# Reshaping a minibinder against a twin-arginine translocation pathway signal protein

The target is a twin-arginine translocation pathway signal protein from Paracoccaceae, or possibly one domain of it.

Target sequence: MIAAPLALLAATGIAAAQDTGDSMDAMSMATASGMFEGRSNHVSSGGVNIVVDNDRAFVVLGEDFMLDGGPDPRVAFGNDGTYADGTILGALVSLSGKQVYAVPPTMNVEDYSDVVIWCEVAQVPLAVAMLSQ

Starting 90-residue binder: MSKKKFRLANQFSDEEDLANILIAYIKYDEDGEEVVEFLEKLSPEMRKKLMKNLSKRLKENDAFGIKKLRKILRENPEFSGYYDYFYVAA

Backbone model:
Amino acid sequence: MIAAPLALLAATGIAAAQDTGDSMDAMSMATASGMFEGRSNHVSSGGVNIVVDNDRAFVVLGEDFMLDGGPDPRVAFGNDGTYADGTILGALVSLSGKQVYAVPPTMNVEDYSDVVIWCEVAQVPLAVAMLSQ
Amino acid sequence: MSKKKFRLANQFSDEEDLANILIAYIKYDEDGEEVVEFLEKLSPEMRKKLMKNLSKRLKENDAFGIKKLRKILRENPEFSGYYDYFYVAA
Repeated sequence: MIAAPLALLAATGIAAAQDTGDSMDAMSMATASGMFEGRSNHVSSGGVNIVVDNDRAFVVLGEDFMLDGGPDPRVAFGNDGTYADGTILGALVSLSGKQVYAVPPTMNVEDYSDVVIWCEVAQVPLAVAMLSQ
Repeated sequence: MSKKKFRLANQFSDEEDLANILIAYIKYDEDGEEVVEFLEKLSPEMRKKLMKNLSKRLKENDAFGIKKLRKILRENPEFSGYYDYFYVAA
């Protein structure tokens, strides 16, 4: 019948898994979230969350994240769909899947309305996710 | 008096994602306590993978991060076996 449900719970013990599995989902940690839309003739989809963990802010790309390509993509912030200068967090490591990028403590994420995947070499956005609380 | 607060890291099992998170704590954590706690949660196998990964990444981009990490390793003998990964010139 169902060995899979027991396998999921048995990884940490049944009682402990029930208590601890409830407290760590990405949604309960997010202070803002959004969904990517492509820009500059690119296709993009999937979610992003802004997560604070131990007083450090992170941009977390969801498991469903996808970008179809583009040269020199960078993870950054923006306002009203427009890249905000000086906000590059790092180069995009993968075109798809769950990823995490640290926000420097000198940067206030509340100053920005969007996460932007920015093409540094072409100076155009590849994708934008408008954040909402 | 801290609780373990690495709830984000628990959502990732990939070496590159864990390295991104650990680098943030090395660079932005003023006293290194969070770095020690992060390392303590990892299996010995993952610690070794991350230390090799970090030795390459920090050397290229972050002498300050290297300096901070070497200080933490020096002060915490249970991790001293990793000190040589970071070319101890200090």

The site centred on target strands carrying F58, V60 and V100, bordered by polar D53, N54, R56 and K98. The binder covered it with its N-terminal loop and first helix. All structures and effects here came from computational prediction, with nothing measured. Each trial was compared with the parent sequence, the best design up to that point.

## Trial 1: E34→V and K41→A

The predicted effect of E34→V and K41→A on binding was an improvement, and both were kept. In helix 2, E34 had hydrogen-bonded to target N54 and formed a salt bridge with R56; valine only grazed N54. Position 41 made no lasting contact. New contacts along the binder's N-terminal loop may have outweighed the lost polar pairs.

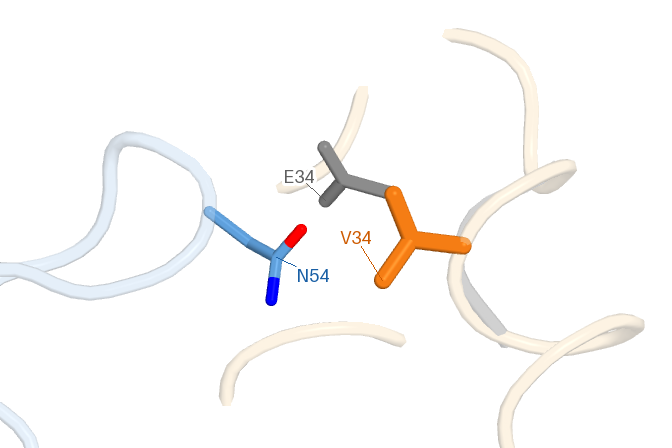
E34→V beside target N54, with old side chains gray, new ones orange and target residues blue. Only one of the repeated predictions is pictured each time, with dashes for its possible hydrogen bonds; the text follows the consensus of the predictions, so the two can differ.

## Trial 2: N10→E, D17→N and N20→H

According to the prediction, N10→E, D17→N and N20→H made the binder better at holding the target, and all were carried forward. In helix 1, N17 gained hydrogen bonds to the target backbone at K98 and V100, plausibly because an amide can donate where aspartate cannot. H20 preserved the bond to target V100 and added packing against Y101. Loop position 10 lost a marginal contact. No change was tested alone.

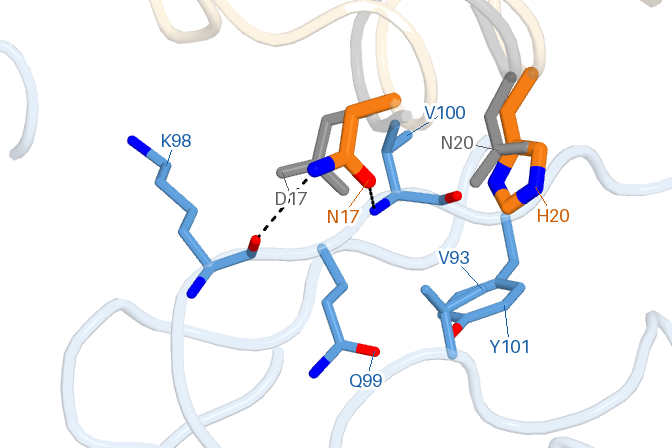
D17→N and N20→H near target K98, Q99, V100 and Y101.

## Trial 3: L8→K and I21→L

Predicted binding after L8→K and I21→L deteriorated sharply, leaving no reliable pose. Binder L8 had rested on target D53 and F58, and I21 on F58 and V100. A charge or a differently branched side chain may have suited this largely hydrophobic patch poorly.

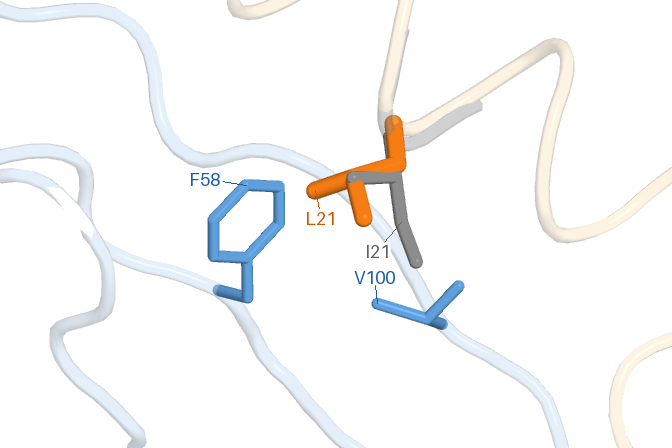
I21→L overlaid on the parent pose, near target F58 and V100.

## Trial 4: Q11→Y and N17→R

The computed effect of Q11→Y and N17→R was a large reduction in binding. Tyrosine touched more of the target, including A26, M29 and V60, but arginine lost both of N17's bonds to the target backbone. The extra packing apparently could not compensate.

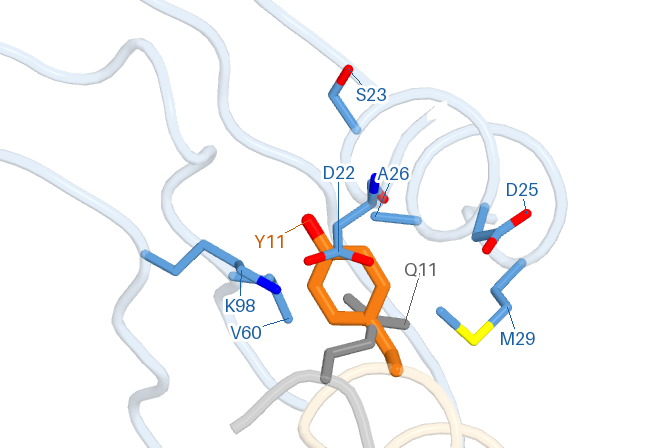
Q11→Y among target A26, M29, V60 and K98.

## Trial 5: F6→L and F12→L

The prediction had F6→L and F12→L making the binder much worse at holding the target. Loop position 6 was peripheral either way. F12 had covered target K98, Q99 and V100, whereas leucine missed Q99, suggesting that the broad ring fitted better.

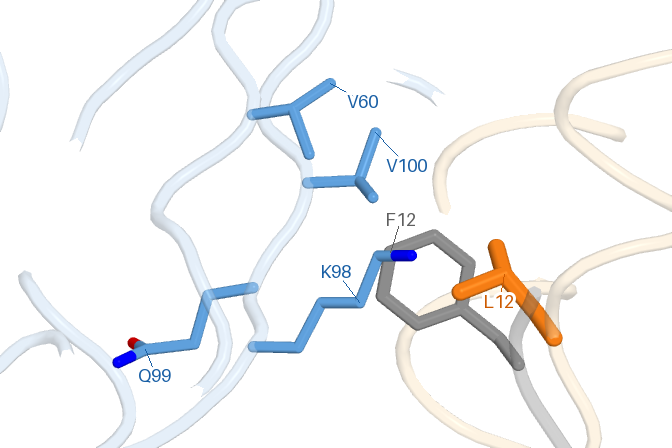
F12→L against target K98, Q99 and V100.

## Trial 6: E16→K and A24→L

Modelled binding after E16→K and A24→L fell steeply. Lysine weakened helix 1's contact with target V93, while leucine lay against target A102 and P104 instead of F58. The pose shifted and hydrogen bonds from binder N17 and H20 were lost, perhaps because leucine needed more room.

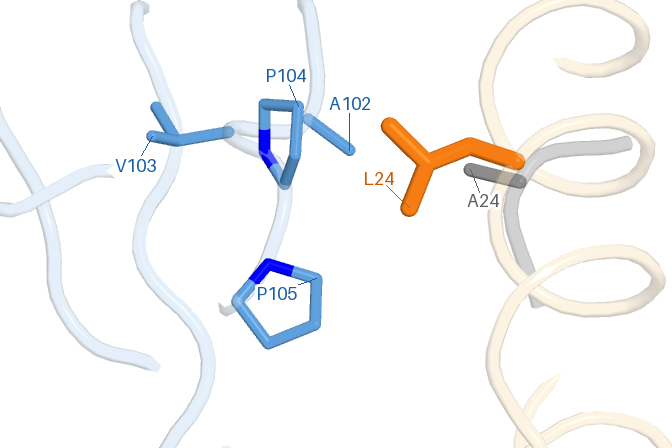
A24→L near target A102 and P104, with the old binder overlaid on the new pose.

## Trial 7: R7→E, I21→V and Y28→D

The expected effect of R7→E, I21→V and Y28→D was weaker binding. Glutamate loosened the loop's contact with target M29, while valine still reached F58 and V100. Aspartate formed a salt bridge with target R56 but gave up the ring's packing on P104 and P105, possibly a poor exchange.

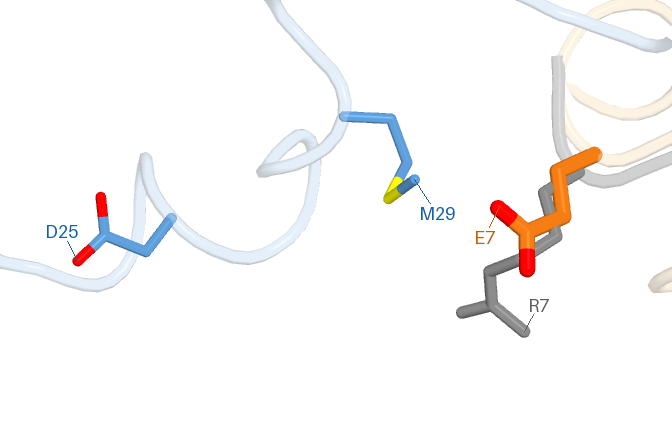
R7→E near target D25 and M29.

## Trial 8: R7→E, F12→L and Y28→M

By prediction, R7→E, F12→L and Y28→M left the binder far less able to hold the target, and its placement became uncertain. All three replaced contacting residues, including the rings lying on target V100 and P104, so the loss could not be assigned to one.

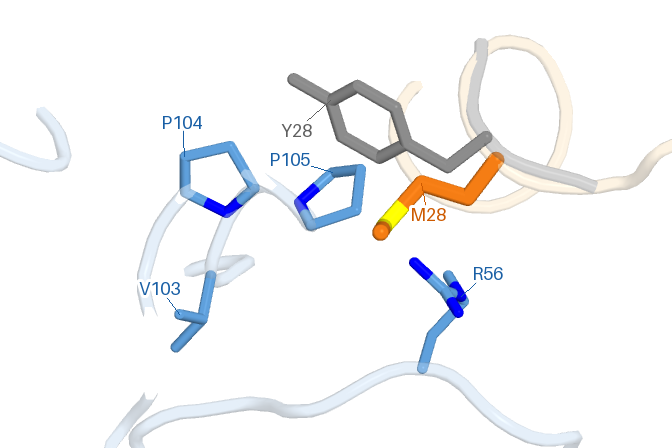
Y28→M overlaid on the parent pose, near target R56, P104 and P105.

## Trial 9: K4→G and E78→K

Predicted binding after K4→G and E78→K improved, and this became the parent sequence. Neither loop position touched the target steadily. Binder R7 and L8 gained backbone hydrogen bonds to target D53, although Y25 lost bonds to D53 and N54. Glycine's flexibility may have let the loop settle, but any effect was indirect.

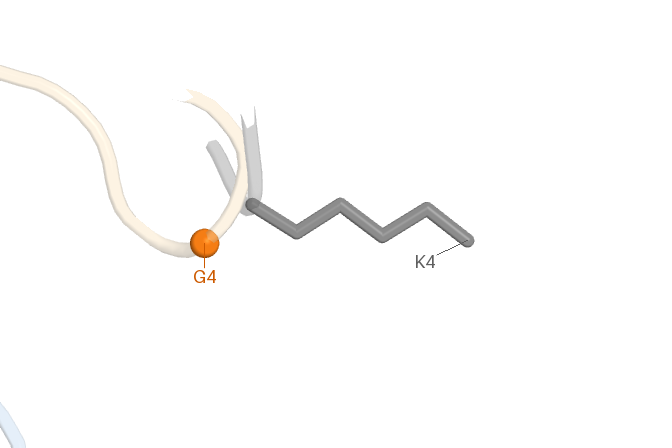
K4→G, with no target residue close enough to be drawn.

## Trial 10: A24→Q and Y28→F

The modelled effect of A24→Q and Y28→F was a severe reduction in binding, without a dependable pose. Glutamine added polar bulk where alanine had met target F58, and phenylalanine removed the hydroxyl from the ring lying on R56, P104 and P105.

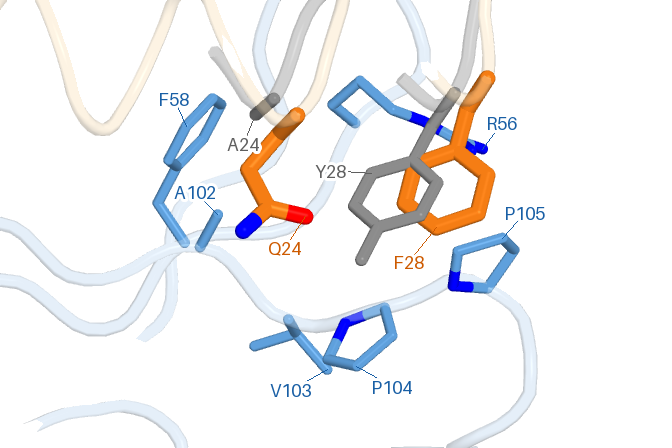
A24→Q and Y28→F overlaid on the parent pose, near target R56, F58 and P104.

## Trial 11: Y28→F and F38→Y

According to the prediction, Y28→F and F38→Y made the binder no better or worse at holding the target, and neither was kept. F28 retained the packing on target R56, P104 and P105, while position 38 in helix 2 stayed off the interface. The hydroxyl at 28 thus seemed dispensable, casting suspicion on A24→Q in the previous trial.

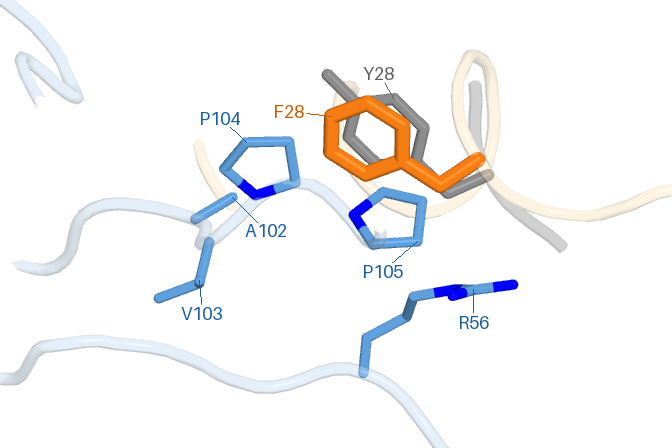
Y28→F against target R56, P104 and P105.

## Trial 12: D14→E, R47→Q and D84→K

Computed binding after D14→E, R47→Q and D84→K deteriorated greatly, and no trustworthy pose emerged. These positions, in a loop and helices 3 and 5, had no lasting target contacts, so the interface did not explain the result.

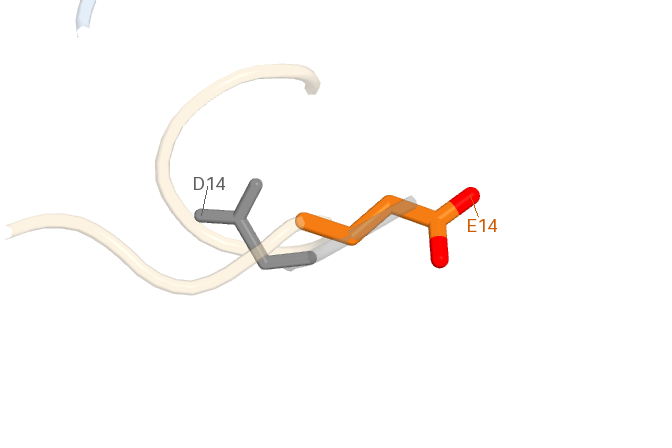
D14→E overlaid on the parent pose, with no target residue close enough to be drawn.

## Trial 13: A24→Q, E37→A and F38→Y

The predicted effect of A24→Q, E37→A and F38→Y was much weaker binding. Glutamine reached target R56, F58 and A102 and hydrogen-bonded to the backbone of V103; the other two positions stayed clear. More contacts did not mean a better fit, and position 24 again seemed to prefer a small residue.

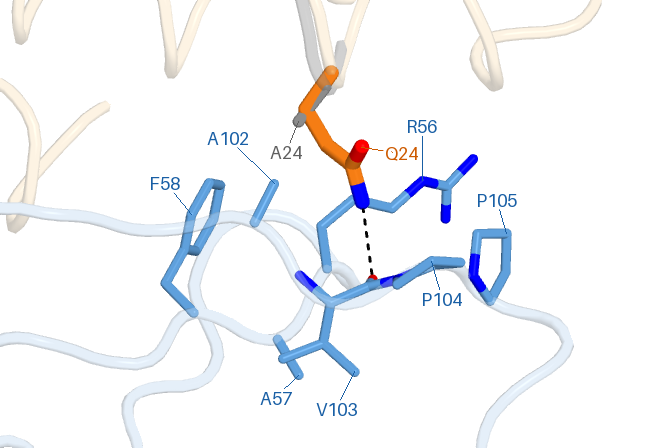
A24→Q among target R56, F58, A102 and V103.

## Trial 14: K5→L and I21→V

In the prediction, K5→L and I21→V made the binder far worse at holding the target, with no well-defined pose. K5's backbone had bonded to target N54, and valine shortened the side chain lying on F58 and V100. Either could have contributed.

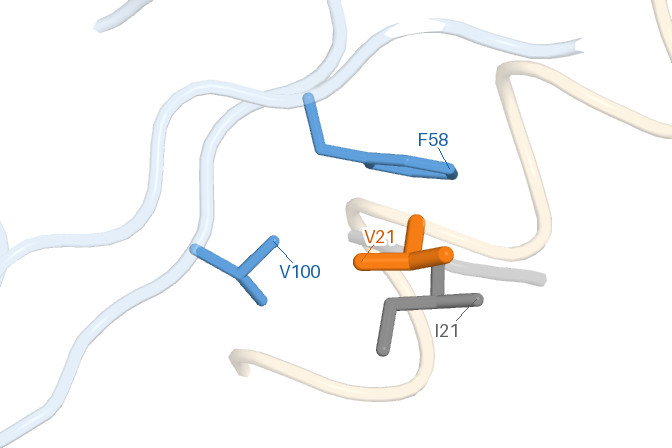
I21→V overlaid on the parent pose, near target F58 and V100.

## Trial 15: N17→S, Y25→V and Y28→F

Expected binding after N17→S, Y25→V and Y28→F dropped sharply, and the complex could not be placed reliably. Y28→F had been tolerated before, pointing to the others. Serine may have been too short for N17's hydrogen bonds, and valine lacked the ring and hydroxyl with which Y25 engaged target D53, N54, R56 and F58.

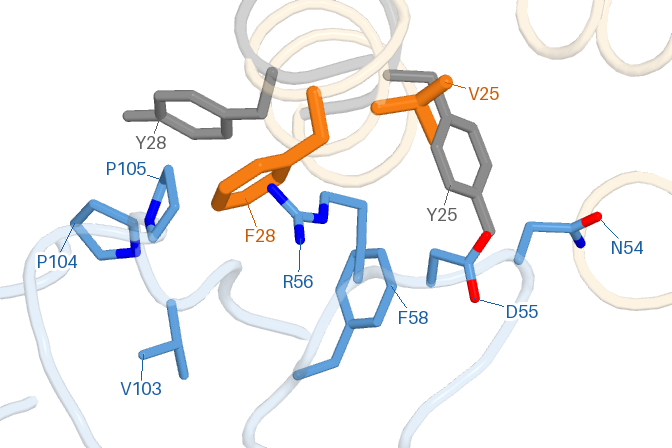
Y25→V and Y28→F overlaid on the parent pose, near target N54, R56 and F58.

## Trial 16: A9→Q and N76→D

The computed effect of A9→Q and N76→D was a large loss of binding, with no credible pose. In the binder's loops, A9 had only brushed target D53 and N76 had no steady contact, leaving the cause unclear.

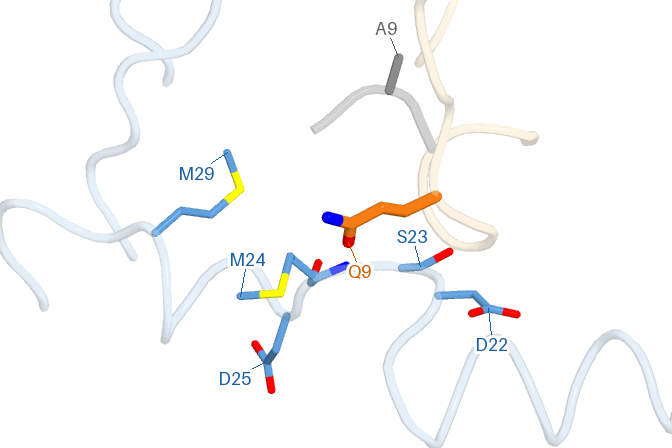
A9→Q overlaid on the parent pose, near target residues D22 to D25 and M29.

## Trial 17: K5→L and F38→Y

K5→L and F38→Y were predicted to make the binder much worse at holding the target. The backbone bond from position 5 moved from target N54 to D53, and binder R7 lost its own bond to D53. Since F38→Y made no contact and had been tolerated earlier, leucine probably disturbed the loop's alignment.

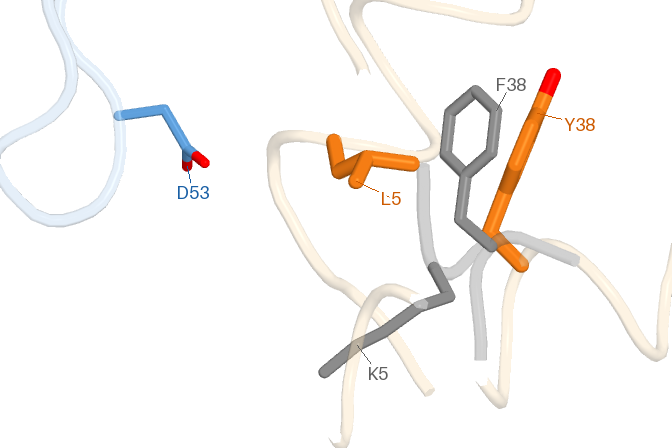
K5→L and F38→Y with target D53, the old binder overlaid on the new pose.

## Trial 18: Q11→A and E40→L

Modelled binding after Q11→A and E40→L deteriorated. Q11 had hydrogen-bonded to target K98 and the backbone of M24 and A26. Alanine managed only a backbone bond to K98 and packing on S23. With position 40 off the interface, the lost network was the likelier cause.

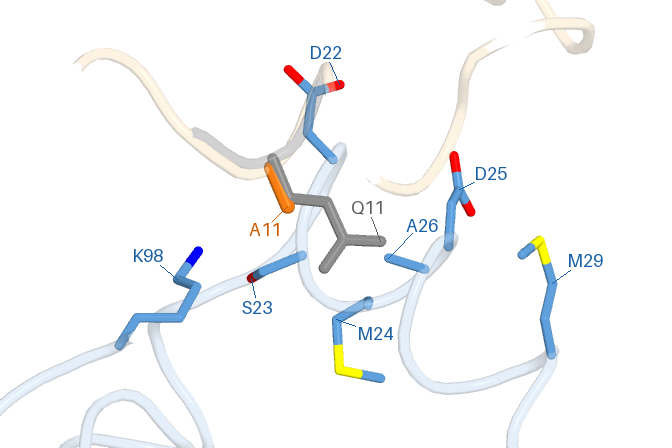
Q11→A near target S23, M24, A26 and K98.

## Trial 19: Q11→D and A24→K

The predicted effect of Q11→D and A24→K on binding was a drastic reduction, leaving the pose unresolved. Aspartate was shorter than glutamine and lacked its donor group, while lysine put a long, charged side chain beside target F58. Both were plausible culprits.

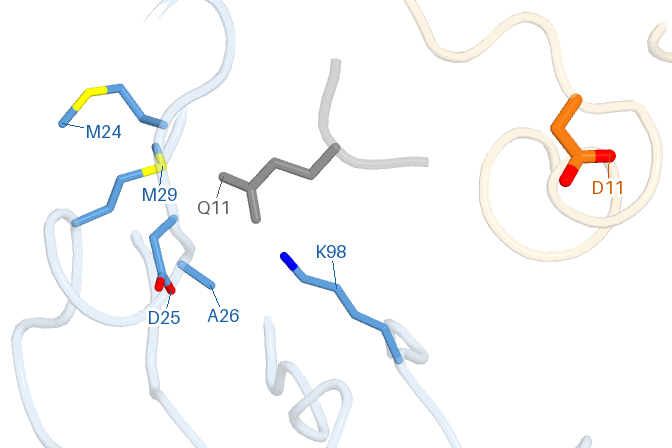
Q11→D overlaid on the parent pose, near target M24, D25, A26 and K98.

## What this target wants from a binder

The best design combined K4→G, N10→E, D17→N, N20→H, E34→V, K41→A and E78→K. It was predicted to bind far better than the start, with a confidently modelled interface.

Final sequence: MSKGKFRLAEQFSDEENLAHILIAYIKYDEDGEVVVEFLEALSPEMRKKLMKNLSKRLKENDAFGIKKLRKILRENPKFSGYYDYFYVAA

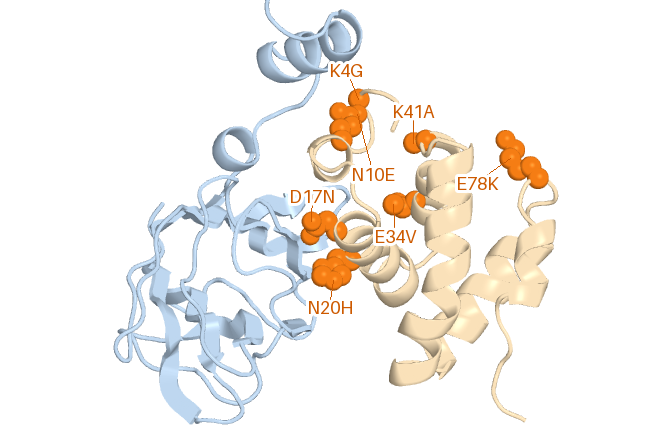
The final complex, with the target pale blue, the binder pale orange and changed side chains as orange spheres.

The predictions favored hydrophobic binder residues L8, F12 and I21 over the patch formed by target F58 and V100, with a small alanine at binder position 24. They favored tyrosine at 25 and an aromatic ring at 28, the latter lying across target R56, P104 and P105.

Around that core, they favored side chains able to hydrogen-bond to the target backbone: binder Q11, N17 and H20. The N-terminal loop, with K5 and R7 retained, supplied backbone bonds to target D53 and N54.

Designs fared worse with bulk at binder position 24, leucine at 5 or 12, or replacements for Q11 or I21, and salt bridges to target R56 were no guarantee of a gain. Because every trial combined changes, these preferences remain inferences about individual positions.